The target was the tail protein, with this sequence: MPITSTAEARNIMNNMAYEGIVAGAIQFVGDEKLTVPEGNIDWCRVQITHVVGNQETLANFNGVRRYNRTGTIIVQCFAPLSDRGFSRAEALAEQAVKVYEGKAGAGGIWFRNVRSVEVGAADGWHQFNAIAEFDYSIKR

The starting antibody Fv, its heavy (H:) and light (L:) chains each numbered sequentially, was: VH: EVQLLESGGGLVQPGGSLRLSCAASGFTISKYIMSWVRQAPGKGLEWVSAIGRRVGTTYYADSVKGRFTISRDNSKNTLYLQMNSLRAEDTAVYYCAKVDHSRFRGYFWGQGTLVTVSS VL: DIQMTQSPSSLSASVGDRVTITCRASQSIVILLNWYQQKPGKAPKLLIYAADSLESGVPSRFSGSGSGTDFTLTISSLQPEDFATYYCQQLFTISFTFGQGTKVEIK

Folding the sequences together gives this model.
Amino acid sequence: MPITSTAEARNIMNNMAYEGIVAGAIQFVGDEKLTVPEGNIDWCRVQITHVVGNQETLANFNGVRRYNRTGTIIVQCFAPLSDRGFSRAEALAEQAVKVYEGKAGAGGIWFRNVRSVEVGAADGWHQFNAIAEFDYSIKR
Amino acid sequence: EVQLLESGGGLVQPGGSLRLSCAASGFTISKYIMSWVRQAPGKGLEWVSAIGRRVGTTYYADSVKGRFTISRDNSKNTLYLQMNSLRAEDTAVYYCAKVDHSRFRGYFWGQGTLVTVSS
Amino acid sequence: DIQMTQSPSSLSASVGDRVTITCRASQSIVILLNWYQQKPGKAPKLLIYAADSLESGVPSRFSGSGSGTDFTLTISSLQPEDFATYYCQQLFTISFTFGQGTKVEIK
């Protein structure tokens, strides 16, 4: 099934996180205001950033063109400072790595350089990030 | 508060079909990963199927793939397991389970419903 | 799917004994391992979550340890009500697979 918009691609990648990460809450950076959850929960925030788009090919047969899109997805994973929060934040990030690692393209999206990174502790949370680079083509 | 009530178990012949239901109360079913787990008499726990939250992507154990279908009806707050082409080895107590996302606590379990597949 | 292997399959023990049950995952699950107790005719009951965290209302004689692939449940002084079957479960991937169980019987 071909991808027809960056919004569709963003929805696919967000849904992959929502399906595969067992967190108390998952927030998606976009049009919504983001809040820090209250209480003793582990949670994630998904941020998708596209790089400036480029046309991969000129017009082909029947006028259909392909447009390459690339970018980065970051899943920020948080757990409270107390009670093993470091390991739980790490576990969330590793779940997120598993979500994107080796996934040839729900809808033709490819992920590479999928990794988890320790960020540290701040503002009451231990934090790890899962980071992946993606690319896909839009046909129109 | 949180309750899971399974129903629809019973006696069925090999090759037959059966639909299990799990009525949920105290929470909105579409906000949680829901699972079916079974236990054959005198045997261990076996994960059978899961349905993801929101979009509802479905997952199956290899032993049931192609024969069983997990689904939910959000208007009735009910989880289902459609079981087709039943075999004797499908005889088990079937548990409905809600995933507790908080701090990786795993399952909140229903009471279970018995399915017996025999001639 | 992640395979979970428990050891031993069964054991016999006396009241007051220290009991140790192990669980090995086929790949790293970090700390995403739960332990359940099940008595005949009942649904499983959560004992330990996230490898070593004791569920509310569970006696302190139960403890869990481990990370990565190797995990242990310990009962420090076995009580009459602890004769049951114990299961580990991974929560790293959505298939949430279980170990085959360990039956603890009275000697």

Every structure and change in binding described here was predicted, not measured.

## Trial 1

With H:Val55Gly/H:Arg105Lys/L:Ile94Asn in place, the antibody was predicted to bind better. L:Ile94 had only grazed target Glu19, whereas asparagine's amide hydrogen-bonded to the backbone of target Gly20. H:Gly55 gave up valine's packing against target Asn15, but H:Arg53 and H:Arg54 gained backbone hydrogen bonds to target Glu19, perhaps because glycine let the loop settle. Neither residue at H:105 made steady contact. All three substitutions were carried forward as the parent sequence.

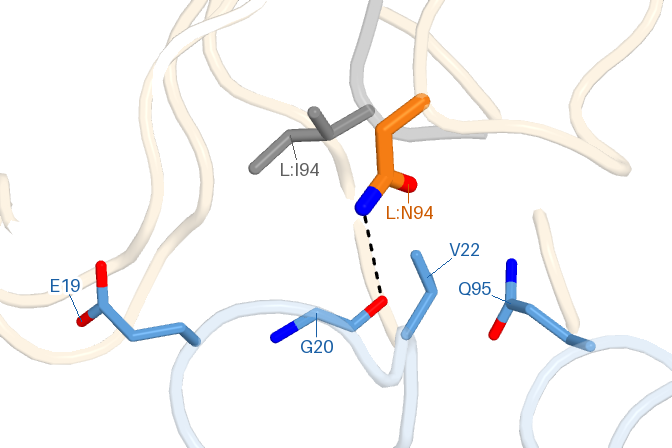
L:Ile94Asn beside target Glu19, Gly20, Val22 and Gln95, with the old side chain gray, the new one orange and target residues blue. These views use one predicted model apiece and draw its polar contacts as dashes; the text follows the consensus of the predictions, so the two can differ.

## Trial 2

The computed outcome of H:Arg53Tyr/H:Tyr59Asp was a greatly destabilized complex. H:Arg53 had lain against target Tyr18 and hydrogen-bonded to the target backbone at Tyr18, Ile21 and Ala23, while H:Tyr59 had merely brushed target Gly20. The variant had no reliable pose, but losing arginine's several hydrogen-bond donors was a plausible cause.

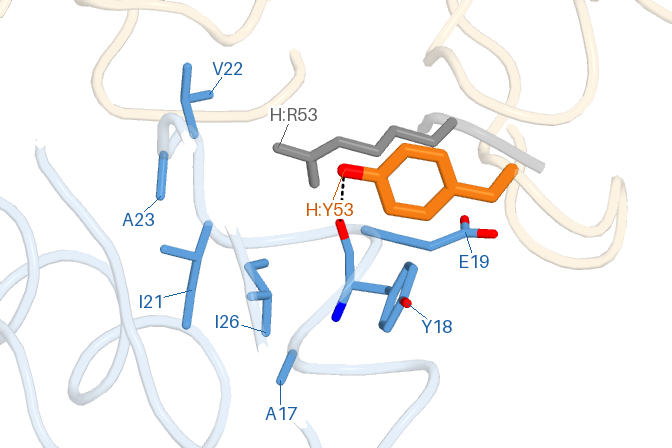
H:Arg53Tyr beside target Tyr18, Glu19, Ile21 and Ala23.

## Trial 3

According to the structural model, H:Gly55Met/L:Asn94Asp sharply decreased binding, leaving the antibody's placement uncertain. Methionine added bulk beside target Glu19, and aspartate lacked the amide donor that may have served the backbone of target Gly20. Either could have been responsible.

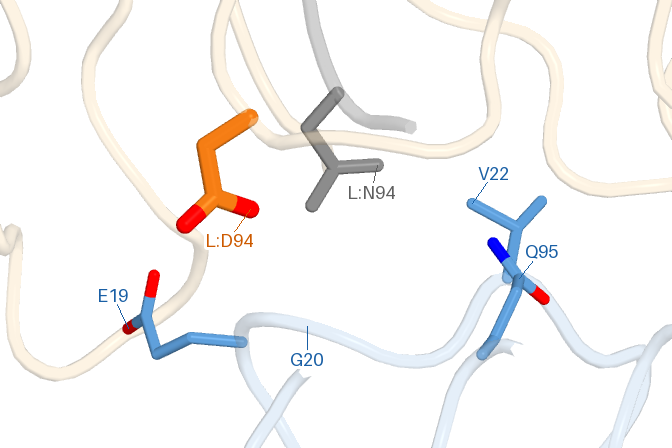
L:Asn94Asp near target Glu19, Gly20 and Val22.

## Trial 4

Next came H:Arg54Met/H:Gly55Arg, and predicted binding worsened greatly. H:Arg54 had rested on target Tyr18, its backbone bonded to target Glu19, which H:Gly55 lightly touched. No dependable pose emerged, suggesting that an arginine one position along could not stand in for that arrangement.

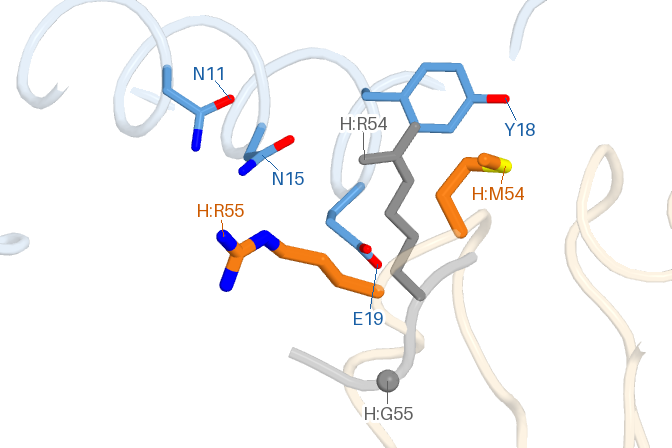
H:Arg54Met/H:Gly55Arg with target Asn15, Tyr18 and Glu19.

## Trial 5

What happened with H:Arg53Met/H:Gly55His/H:Thr57His was that expected binding went far down, with no trustworthy pose. Methionine could not reproduce the side-chain hydrogen bonds of H:Arg53. The histidines may also have crowded target Glu19, which H:Thr57 had held through packing and a backbone hydrogen bond.

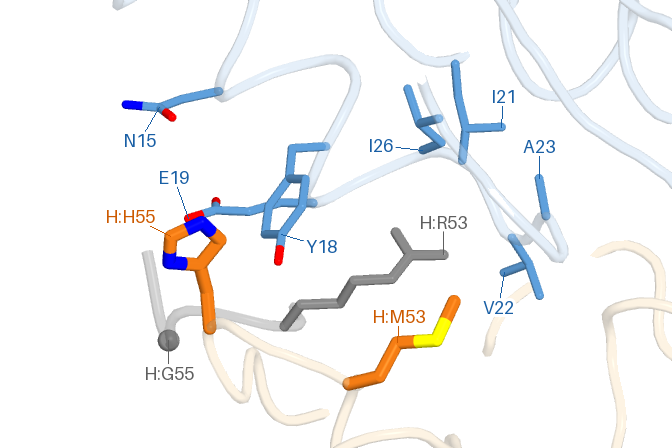
H:Arg53Met/H:Gly55His with target Asn15, Tyr18, Glu19 and Ile21.

## Trial 6

Placed in the parent sequence, H:His101Gln seemed favorable to predicted binding. Like histidine, glutamine packed against target Val22 and Ala23 and hydrogen-bonded to the latter's backbone. Elsewhere, L:Ile31 lost its packing with target Arg84. These contacts did not explain the gain, but the substitution was kept.

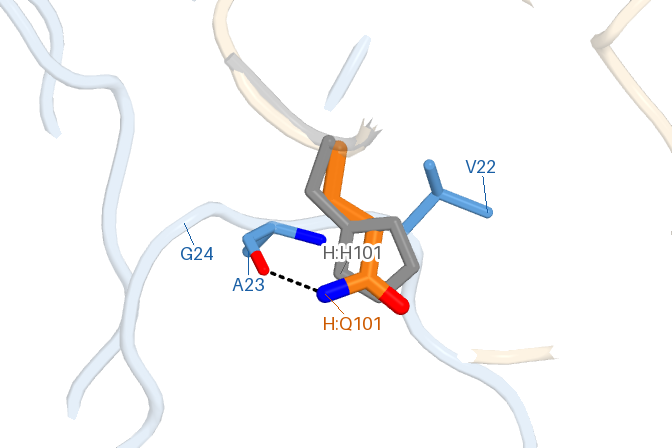
H:His101Gln alongside target Val22, Ala23 and Gly24.

## Trial 7

With H:Ser30Thr/H:Arg53Tyr in place, the antibody was expected to bind far worse and could not be confidently positioned. H:Ser30 had scarcely reached target Tyr18, so suspicion fell mainly on the loss of H:Arg53's bonds to the target backbone, as in trial 2.

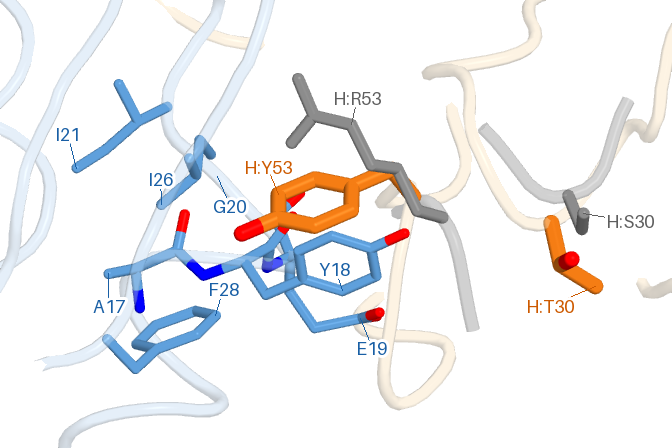
H:Ser30Thr/H:Arg53Tyr laid onto the earlier design's pose, near target Tyr18, Glu19 and Ile21.

## Trial 8

The modelled outcome of H:Gln101Trp/L:Gln27Trp/L:Val30Met was a much less stable complex. H:Trp101 reached target Asp42 but gave up packing with target Val22 and the bond to target Ala23, while H:Arg103 lost its salt bridge to target Asp83. L:Trp27 forfeited glutamine's hydrogen bond to target Lys98. L:Met30 added packing against target Glu90, evidently too little to compensate.

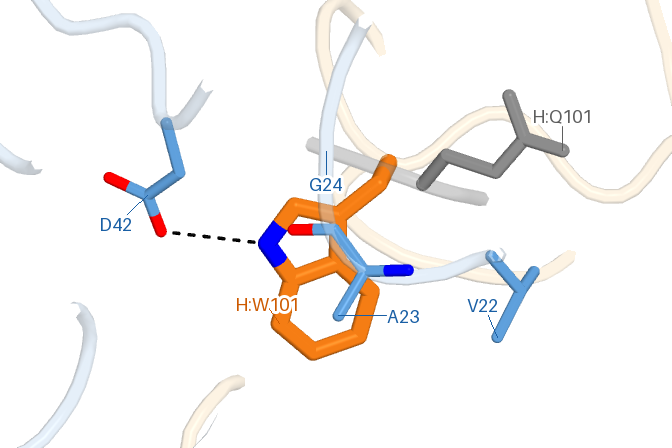
H:Gln101Trp among target Val22, Ala23, Gly24 and Asp42.

## Trial 9

According to the model, H:Gly52Arg/H:Thr57Ile/L:Ser53Phe greatly decreased binding. H:Gly52 had skimmed target Glu19, H:Thr57 had packed and bonded with it, and L:Ser53 had skimmed target Arg84. Large side chains may not have fitted where small ones had sat, though no reliable pose was available to confirm this.

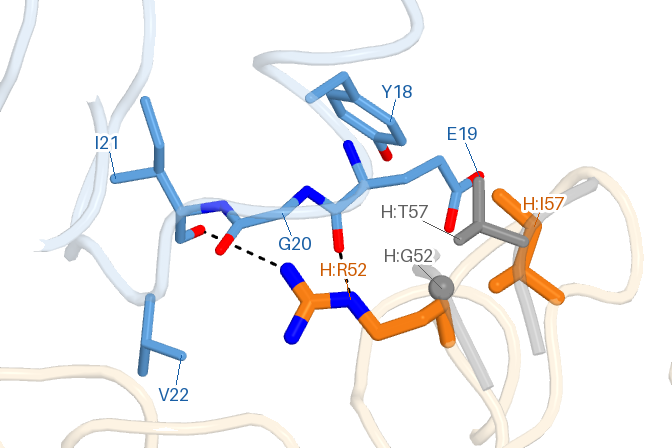
H:Gly52Arg/H:Thr57Ile beside the target stretch from Tyr18 to Val22.

## Trial 10

For H:Arg53Trp/H:Phe104Met/L:Phe92Tyr, the predicted consequence was far worse binding, without a credible pose. Besides removing the arginine, the trial altered two aromatic contacts: H:Phe104 against target Val22 and Leu92, and L:Phe92 against target Glu94, Gln95 and Lys98. Their separate costs could not be resolved.

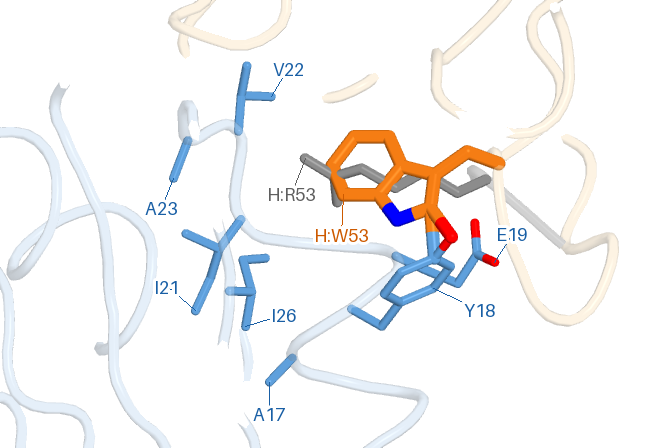
H:Arg53Trp near target Tyr18, Ile21 and Ala23.

## Trial 11

With H:Ile33Tyr, computed binding went steeply down. Isoleucine had sat in light contact with the target loop from Glu19 to Val22. This single substitution left no convincing pose, suggesting that there was too little room for tyrosine's ring.

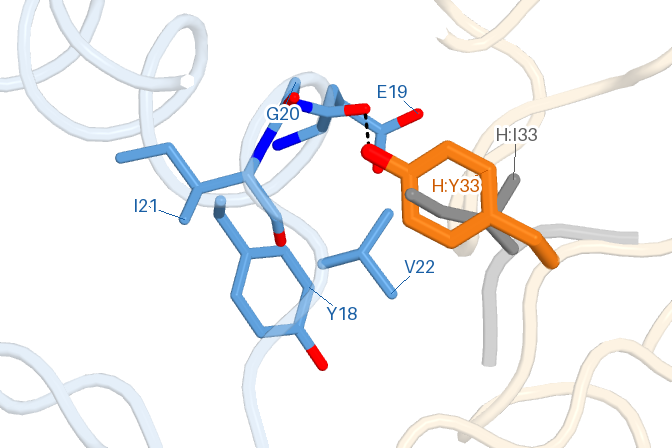
H:Ile33Tyr beside target Glu19, Gly20, Ile21 and Val22.

## Trial 12

In the parent sequence, H:Arg54Tyr/H:Thr57Ile/L:Ser53Asp appeared unfavorable to modelled binding. H:Tyr54 still leaned on target Tyr18 but lacked arginine's hydrogen bond to target Asn15. H:Ile57 kept the packing with target Glu19 but lost the backbone bond. L:Asp53 put a negative charge near target Asp83, probably adding repulsion.

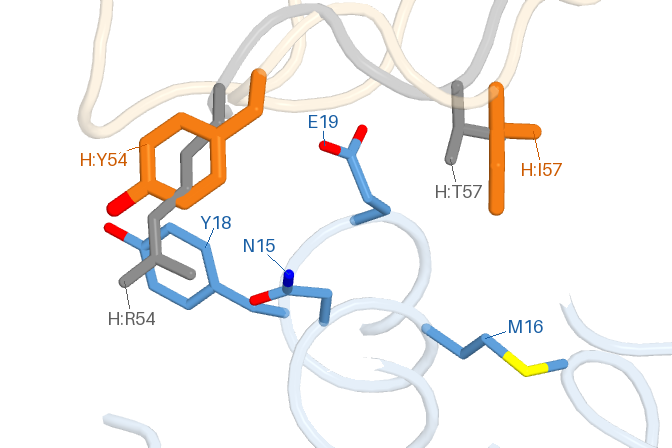
H:Arg54Tyr/H:Thr57Ile with target Asn15, Tyr18 and Glu19.

## Trial 13

With only H:Arg53Ile in place, the antibody was predicted to bind far worse, and its pose became uncertain. This isolated a position previously changed only in combination. Isoleucine's side chain could donate no hydrogen bonds, supporting the inference that arginine anchored the target backbone at Tyr18, Ile21 and Ala23.

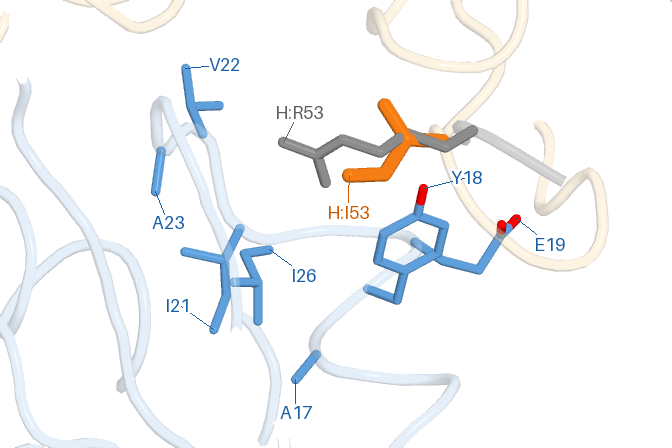
H:Arg53Ile laid onto the earlier design's pose, near target Tyr18, Ile21 and Ala23.

## Trial 14

The computed outcome of H:Gln101Trp alone was a strongly destabilized complex, even without the light-chain substitutions of trial 8. Tryptophan lay against target Val22 and Asp42 but lost glutamine's contacts with target Ala23. The salt bridge from H:Arg103 to target Asp83 disappeared again, suggesting that the bulky ring displaced its own loop.

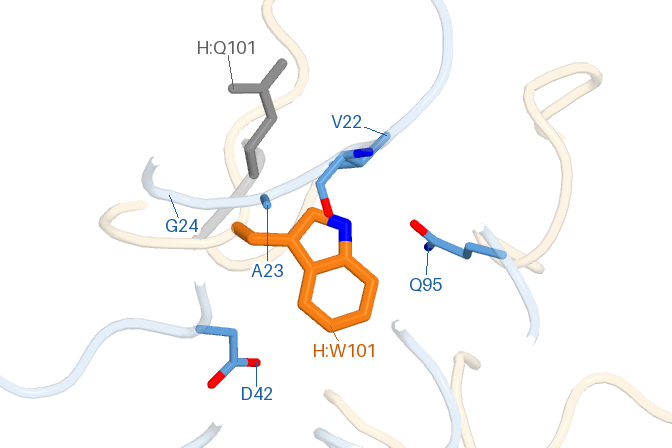
H:Gln101Trp with target Val22, Ala23, Asp42 and Gln95.

## Trial 15

According to the structural model, H:Gly56Ser/L:Val30Tyr increased binding. H:Ser56 kept the backbone bond to target Glu19 and added hydroxyl bonds to target Asn15 and Glu19. L:Tyr30 preserved valine's packing with target Ala91 and Glu94, extended it to Glu90, and hydrogen-bonded to Glu94. H:Gln101 lost its bond to target Ala23, but either new hydroxyl may have outweighed that. Both substitutions entered the parent sequence.

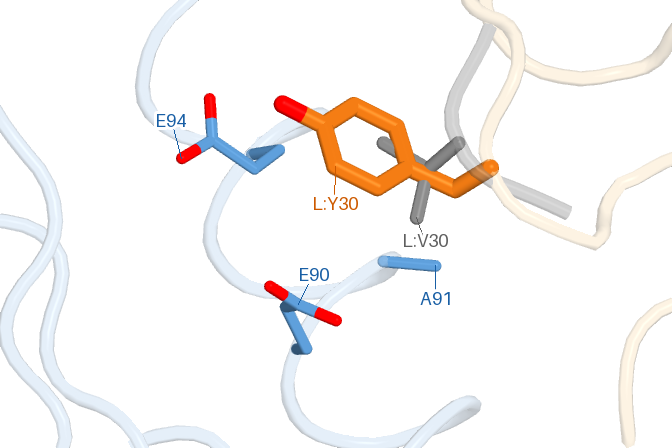
L:Val30Tyr beside target Glu90, Ala91 and Glu94.

## Trial 16

Then came H:Ser102Gly/H:Tyr107Phe/L:Tyr49Gln, and predicted binding improved. None of the old residues had made steady target contact, and of the new ones only H:Gly102 even brushed the target, at Gly24, Ile41 and Asp42. The effect looked indirect: H:Val99 and H:Lys105 now packed against target Val22, while H:Phe104 moved from target Val22 and Leu92 to Arg88. Glycine may have allowed this rearrangement, though it was not tested alone. All three substitutions were kept.

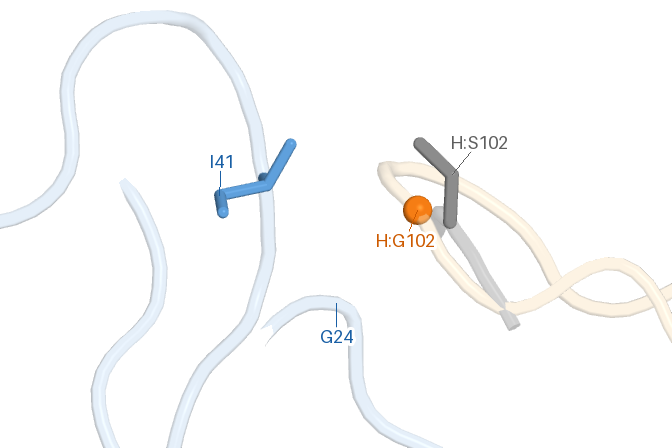
H:Ser102Gly near target Gly24 and Ile41.

## Trial 17

What happened with H:Arg53Gly/H:Ser56Gly was that expected binding fell sharply, leaving no dependable pose. The trial removed both the arginine that bonded to the target backbone and the hydroxyl serving target Asn15 and Glu19. Since earlier parent sequences had tolerated H:Gly56, the arginine was probably the greater loss.

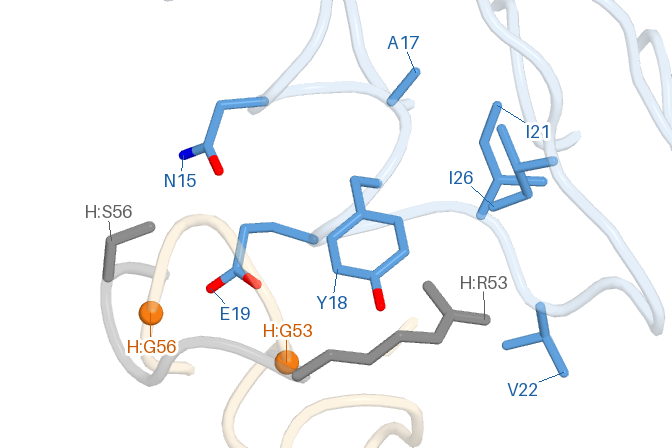
H:Arg53Gly/H:Ser56Gly laid onto the earlier design's pose, near target Asn15, Tyr18, Glu19 and Ile21.

## What the predictions favored

The best design came from trial 16 and was predicted to bind far better than the start, with a confidently modelled interface. It carried H:Val55Gly/H:Gly56Ser/H:His101Gln/H:Ser102Gly/H:Arg105Lys/H:Tyr107Phe and L:Val30Tyr/L:Tyr49Gln/L:Ile94Asn.

Its sequence was: VH: EVQLLESGGGLVQPGGSLRLSCAASGFTISKYIMSWVRQAPGKGLEWVSAIGRRGSTTYYADSVKGRFTISRDNSKNTLYLQMNSLRAEDTAVYYCAKVDQGRFKGFFWGQGTLVTVSS VL: DIQMTQSPSSLSASVGDRVTITCRASQSIYILLNWYQQKPGKAPKLLIQAADSLESGVPSRFSGSGSGTDFTLTISSLQPEDFATYYCQQLFTNSFTFGQGTKVEIK

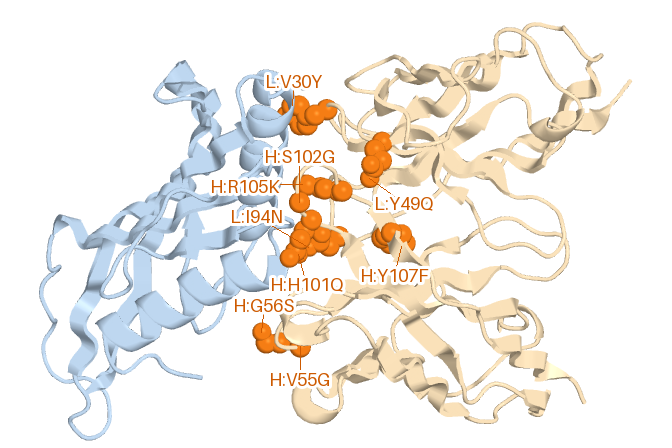
The whole final complex, with the target pale blue, the binder pale orange and side chains that differ from the start as orange spheres.

Above all, the predictions favored hydrogen bonds to the target stretch from Asn15 to Gly24, many to its backbone. That meant arginine at H:53, followed by H:Arg54 and the small H:Gly55, H:Ser56 and H:Thr57 gathered around target Glu19. Amides suited L:94, by target Gly20, and H:101, by target Val22 and Ala23, while H:Lys105 bridged target Val22 and Gln95.

Along the target helix from Ser87 to Lys98, the favored design placed the aromatic L:Tyr30, L:Phe92 and H:Phe104. Polar contacts flanked them: L:Gln27 bonded to target Lys98, and salt bridges joined H:Arg103 to target Asp83 and L:Asp52 to target Arg84.

The predictions argued most clearly against replacing H:Arg53, and against tyrosine at H:33 or tryptophan at H:101. Less certainly, because these came only in combinations, they disfavored replacing H:Arg54 or H:Thr57, adding bulk at H:52 or H:55, and placing aspartate at L:53 or L:94.